Researcher: The target is a PadR N-terminal domain-containing transcription regulator from Haloprofundus: MRRNNRQTNESCVVPPEAATAITPLTGFQRDTLCVVAALDDAAPTGVVIAQTLGDIYEEEITSGRVYQNLRTLVEADLLEKRPIDGRTNAYTVTESSCDGLRAYAAWTEACVEAVGEPHPLFAI

The starting design is an 85-residue minibinder: SDDADHPNETPEEHLRRKRFHVILHMVYVSAVGDMLAAGVPRREIRALFRFYLEILALVRAGTLTYKEFKRLMKRFRAQVRRALQ

Structure prediction before any mutation:
Amino acid sequence: MRRNNRQTNESCVVPPEAATAITPLTGFQRDTLCVVAALDDAAPTGVVIAQTLGDIYEEEITSGRVYQNLRTLVEADLLEKRPIDGRTNAYTVTESSCDGLRAYAAWTEACVEAVGEPHPLFAI
Amino acid sequence: SDDADHPNETPEEHLRRKRFHVILHMVYVSAVGDMLAAGVPRREIRALFRFYLEILALVRAGTLTYKEFKRLMKRFRAQVRRALQ
């Protein structure tokens, strides 16, 4: 019996077009994007983003690494930057990044389901 | 959502709760990935998931101080390390 039912998994075997905005990102860039998305309604600053990533990794994240990657994500139209007070910028996710993250998560869940047990990440 | 459960939250309390949620989630995702790659038995992955759900419930309740959250995360990470030994 085939593991992959072509009718059931047709849209899940190939990443959806929206997910292709996410798949070329480095792990750090993807993690950064996820942090901004999760904090979106709080308008996180670069400092808040760096502190949150540092708590996740249990290490200090250099400001240069954070801002270089935030700039890359803004240039890729995955984040928008908005000045707050002339020295400080807030970051928000774009519709493209939200669609991409949602599509990427759904695709990875479908891949795990093909193994025959729910992945603990997607069980909730 | 849990935003509706906290109508009187200050902006600082809101940010703290959201930060705890994303920290917990991303630490958990990374831990499960490491455990799967290491061939950790599924029973241990399920045990970690149950601990994740306990912490998540407290995060969603909005009752954790930063000190309490850090203590829970220390225990969570210790469980991951033991499973990866």

What is the site like?

Modeller: It is mostly helical, with nonpolar V35, A38, L39, V48 and I56 among acidic D31, D41, D55 and E58. The binder's helix 1 lies across it, helix 3 reaches D55 and E58, and parts of helices 1 and 2 meet the target's C-terminal stretch. All structures and outcomes here are model predictions, plausible but unverified by experiment.

Researcher: The first round combines R42K, L53I and R77G. Binder R42 pairs with target E117, L53 has no stable contact, and R77 bonds to the backbone of target D55 and I56 and pairs with E58. Is this an improvement?

Modeller: No, a predicted regression. None of the new residues holds the target, though binder R19 gains contact with V48. Losing R77's polar bonds is a likely cost, but the swaps come together.

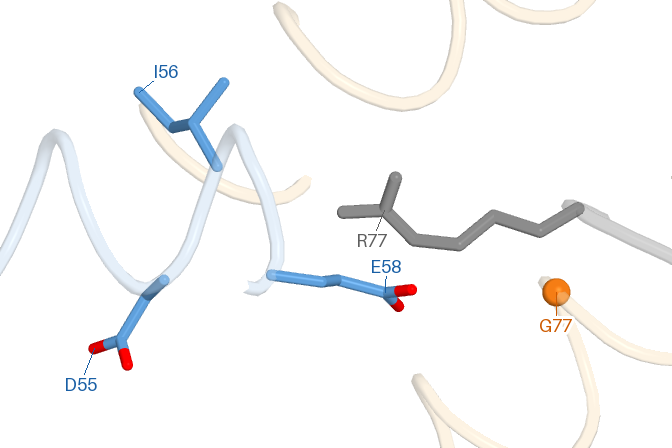
R77G beside target D55, I56 and E58, with the old side chain gray, the new one orange and target residues blue. Each close-up shows one of several predicted models, with close polar atoms joined by dashes; some don't hold up in repeat predictions, and the text doesn't count them.

Researcher: Next are R19F and V27I in helix 1. R19 touches target L39, hydrogen-bonds to T52 and forms a salt bridge with D55; V27 grazes I56. Does binding improve?

Modeller: No, predicted binding declines sharply, and the model cannot place the binder reliably. Phenylalanine cannot supply arginine's charge or hydrogen bonds, which may explain it, though V27I could contribute.

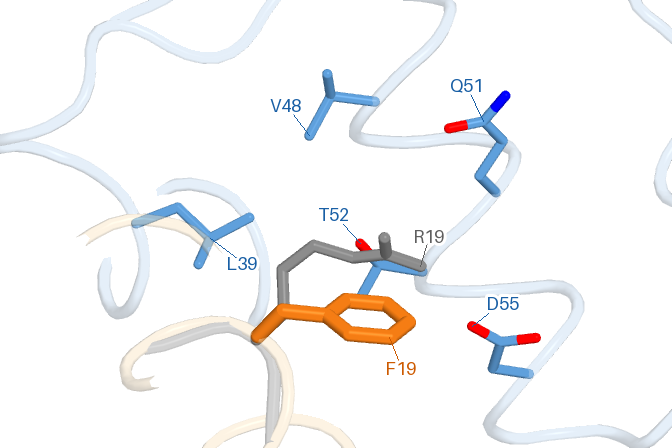
R19F, overlaid on the earlier pose, near target L39, T52 and D55.

Researcher: In helix 2, F49 rests against target I124. How does F49R compare with the running best?

Modeller: It probably matches it, so the swap is not kept. R49 finds no lasting partner, and binder Y66 loses its hydrogen bond to D55. The I124 contact seems dispensable.

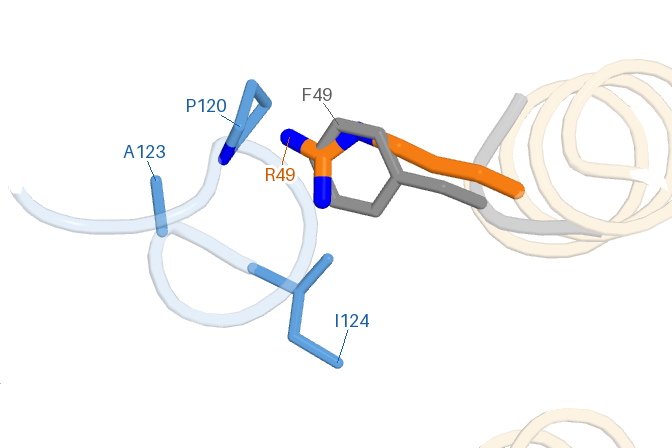
F49R near target P120, A123 and I124.

Researcher: M26, in helix 1, nestles among target D31, C34, V35 and I56. Is M26Y an improvement?

Modeller: No, the prediction is a regression. Tyrosine hydrogen-bonds to D31 and retains I56 but leaves C34 and V35. Its rigid ring may fit this hollow less well than an aliphatic chain.

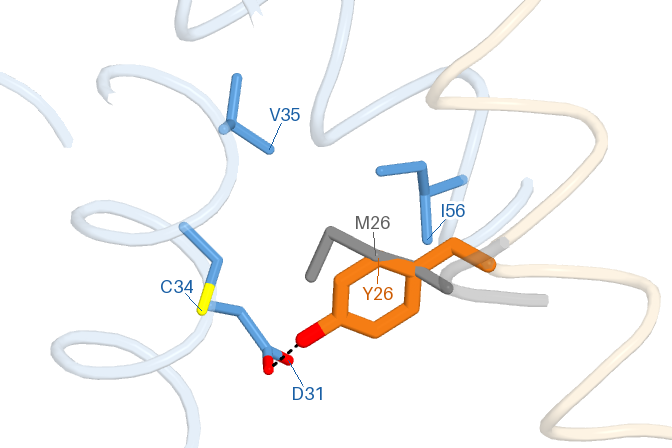
M26Y among target D31, C34, V35 and I56.

Researcher: Does R42K alone improve binding, at the helix 2 salt bridge to target E117?

Modeller: No, predicted binding is on a par, and the running best stands. Lysine preserves the salt bridge here, which points to R77G or L53I for the first round's decline.

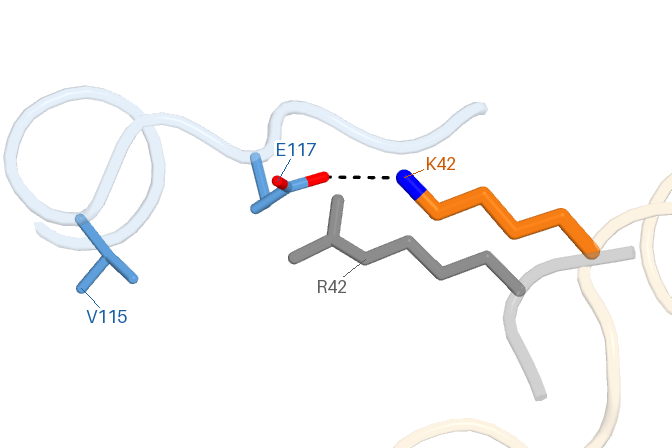
R42K near target V115 and E117.

Researcher: Evaluate V22M with Y28F, both in helix 1. V22 sits against target V35 and A38, and Y28 against L121.

Modeller: The pair probably underperforms by a wide margin, with no dependable placement. Methionine may be too long for valine's space, although the swaps are not separated.

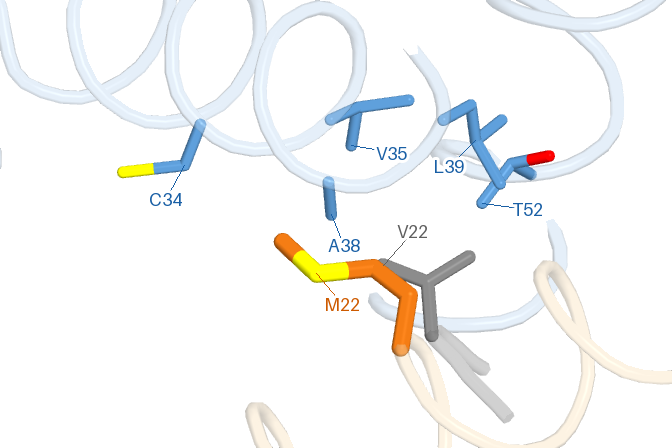
V22M near target V35, A38 and L39.

Researcher: L15, early in helix 1, leans on target V48. Is L15V an improvement?

Modeller: No, a computed regression. Valine only brushes L39, A42 and V48, so leucine's extra reach seems useful.

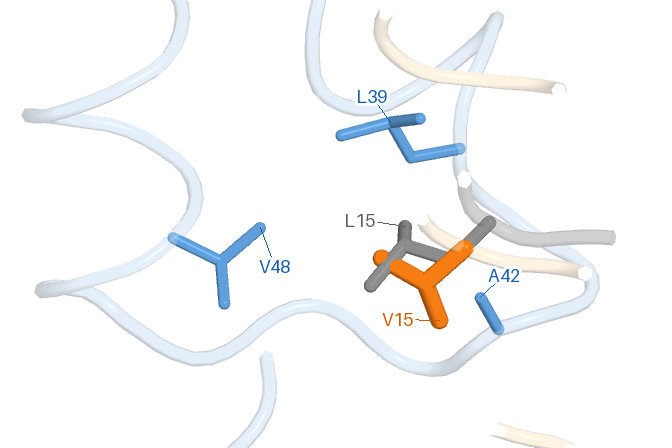
L15V near target L39, A42 and V48.

Researcher: Now H14K, I23H and Y66N. In helix 1, H14 hydrogen-bonds to target D41, and I23 lies against T52, D55 and I56. In helix 3, Y66 hydrogen-bonds to D55. Does binding improve?

Modeller: No, predicted binding declines. Binder K14 and K18 form salt bridges with D41, and R19 settles against T52. But H23 leaves T52, N66 loses D55, and R77 loses its bond to the D55 backbone. The losses around D55 may outweigh the new charge pairs.

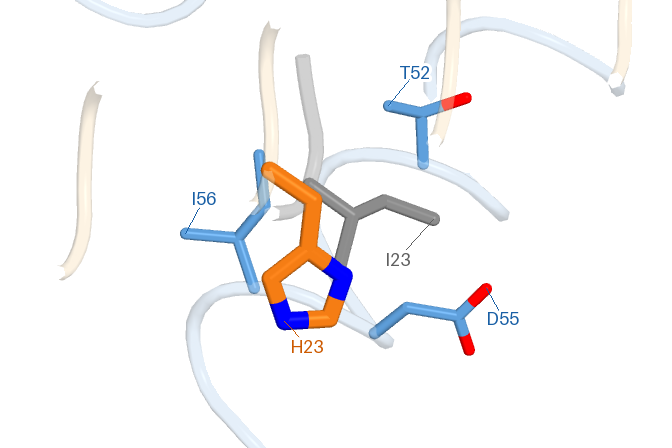
I23H beside target T52, D55 and I56.

Researcher: Evaluate I23R alone, at that same contact with target T52, D55 and I56.

Modeller: It probably underperforms badly, and the binder's position becomes uncertain. Despite the acids nearby, this spot seems to need compact nonpolar packing more than a long, charged chain.

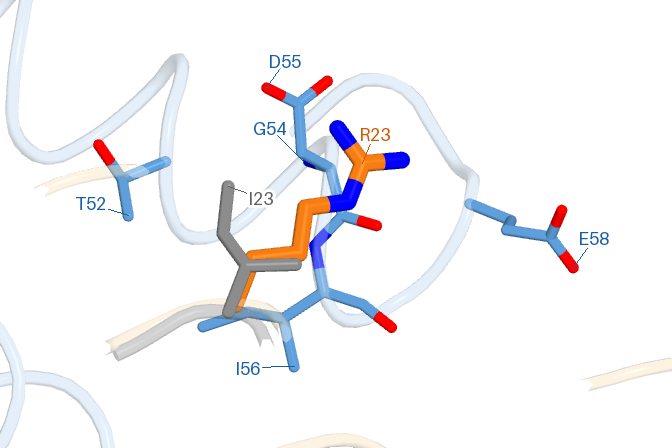
I23R, overlaid on the earlier pose, near target T52, D55, I56 and E58.

Researcher: This round combines M26P, R46L and F49E. M26 fills the hollow by target D31, C34, V35 and I56; in helix 2, R46 has no stable partner and F49 meets I124. An improvement?

Modeller: No, a predicted regression, without a trustworthy pose. Proline lacks the backbone NH a helix needs and may distort helix 1, but its effect is not isolated.

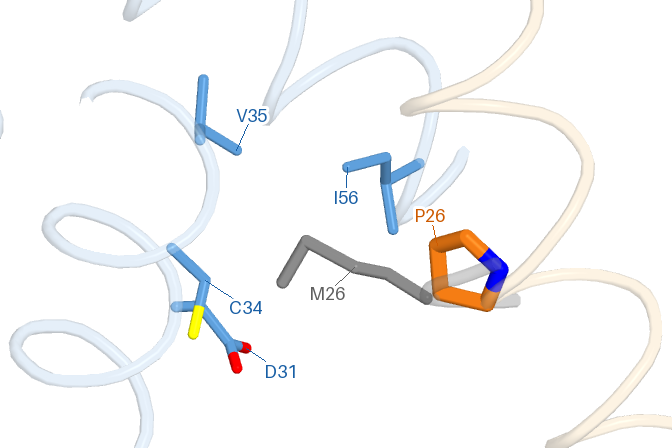
M26P near target D31, C34, V35 and I56.

Researcher: I23 touches target T52, D55 and I56, and I45 in helix 2 touches P120. Do I23V and I45Y improve binding?

Modeller: No, modelled binding declines. V23 retains D55 and I56 but misses T52, and Y45 holds nothing, while binder Y66 gains packing against D55. Either lost contact could be responsible.

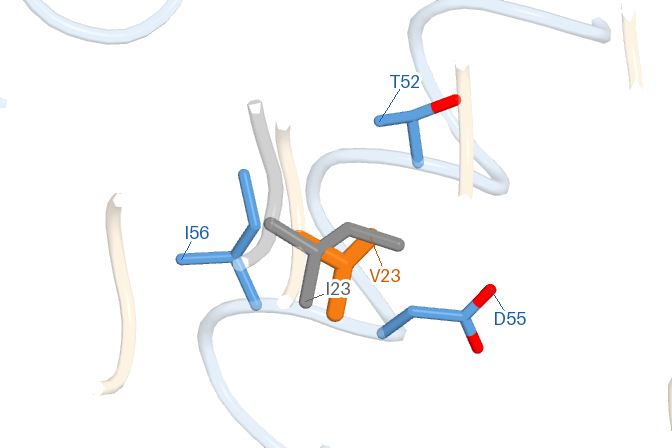
I23V beside target T52, D55 and I56.

Researcher: Evaluate I23A, again in the position facing target T52, D55 and I56.

Modeller: It probably falls far below the running best, with no convincing placement. Alanine presumably leaves a gap. Every replacement tried here suggests that isoleucine's size and nonpolar shape both matter.

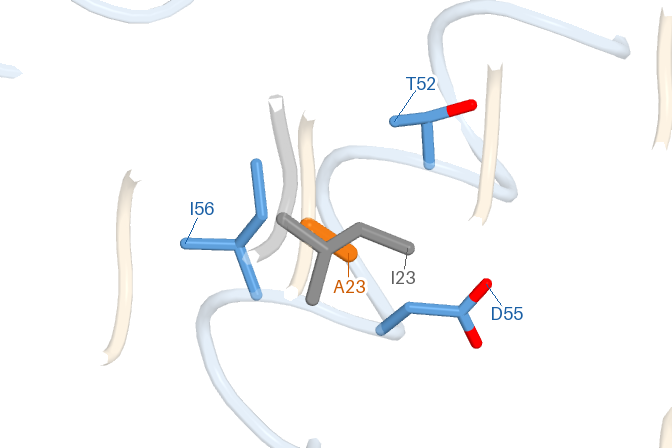
I23A near target T52, D55 and I56.

Researcher: Next come S30D in helix 1, with R42E and F51M in helix 2. Only R42 has a steady target contact, its salt bridge to E117. Is this an improvement?

Modeller: Yes, a predicted improvement, and all three swaps enter the running best. None of the new residues steadily touches the target, so contacts do not explain the gain. The E117 salt bridge appears unnecessary.

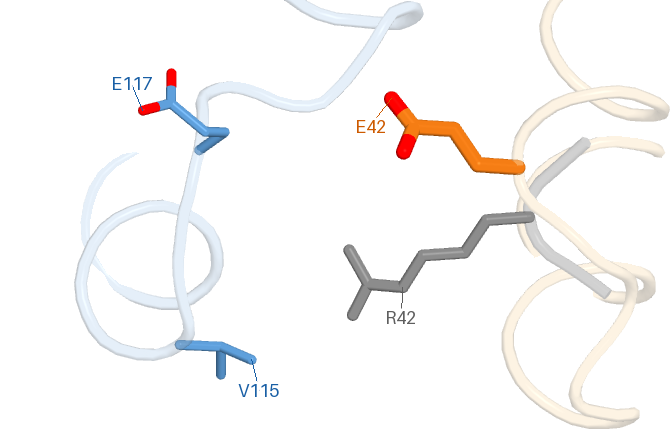
R42E near target V115 and E117.

Researcher: Then M26I and V32L in helix 1. M26 now contacts target D31, C34 and I56, while V32 grazes H119. Does binding improve?

Modeller: Yes, predicted binding improves, and both are kept. I26 retains D31 and I56, and L32 reaches F122, although binder D30 now sits near the like-charged D31. Better nonpolar fit is plausible, but neither swap can be credited alone.

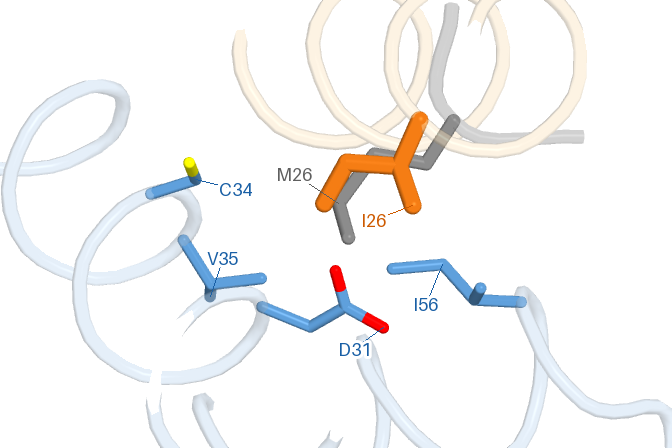
M26I among target D31, C34, V35 and I56.

Researcher: Evaluate F49R on this running best, where F49 rests against target L121.

Modeller: It probably outperforms it, and is carried forward. R49 has no lasting contact and binder L32 loses F122, so the contacts offer no explanation. This swap was neutral earlier, so its effect seems to depend on the surrounding sequence.

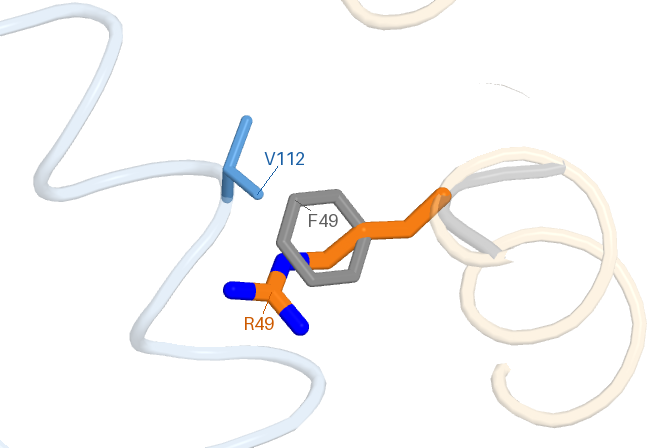
F49R near target V112, with the old binder overlaid on the new pose.

Researcher: Now K18P and V27P in helix 1. K18 skims target A38, L39 and D41, and V27 touches I56. An improvement?

Modeller: No, a large predicted regression. P18 touches L39 and P27 touches I56, but the binder shifts, parting its H14 from D41 and its L15 from V48. The prolines probably disturb the helix that aligns these contacts.

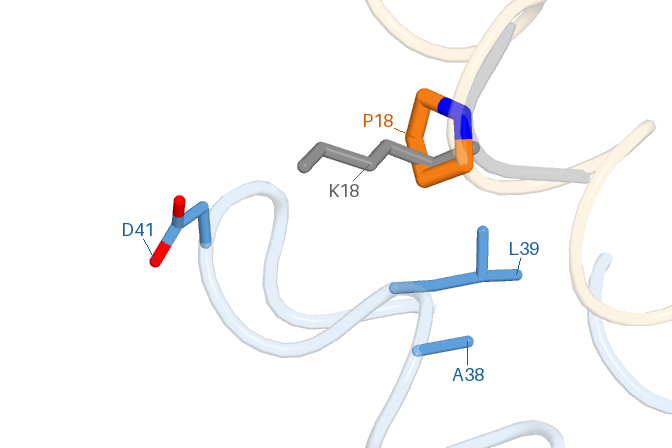
K18P near target A38, L39 and D41.

Researcher: Which design is best overall?

Modeller: The one carrying M26I, S30D, V32L, R42E, F49R and F51M, with a confidently modelled interface and predicted binding far better than the start: SDDADHPNETPEEHLRRKRFHVILHIVYVDALGDMLAAGVPEREIRALRRMYLEILALVRAGTLTYKEFKRLMKRFRAQVRRALQ

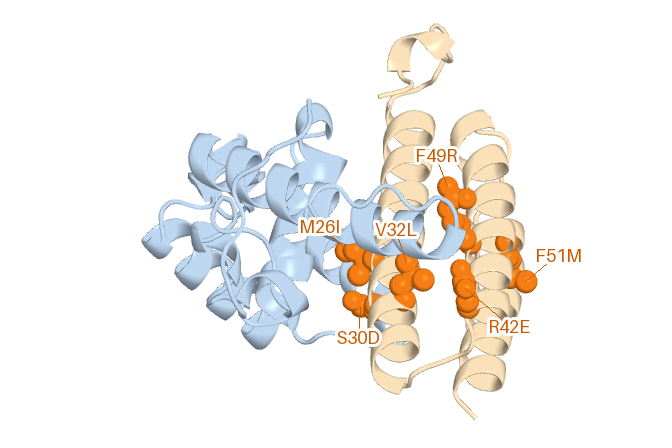
The final complex, target pale blue and binder pale orange, with side chains changed from the start as orange spheres.

Researcher: What does this target want from a binder?

Modeller: The predictions favor an unbroken helix 1 with closely fitted aliphatic side chains: binder L15 against target L39 and V48, small V22 against V35 and A38, I23 against T52, D55 and I56, and I26 and V27 against I56. The evidence from single swaps is strongest for I23.

Around that core, they favor hydrogen-bond donors and positive charges that reach the target's acids: binder H14 to D41, R19 to T52 and D55, Y66 to D55, and R77 to E58 and the nearby backbone. These were only changed alongside other swaps, so their individual worth is less certain. Contacts with the target's C-terminal stretch appear optional, since the best design has no steady ones.

They argue against shortening position 15, shrinking or charging position 23, putting tyrosine at 26 and, more tentatively, lengthening 22 or placing proline in helix 1.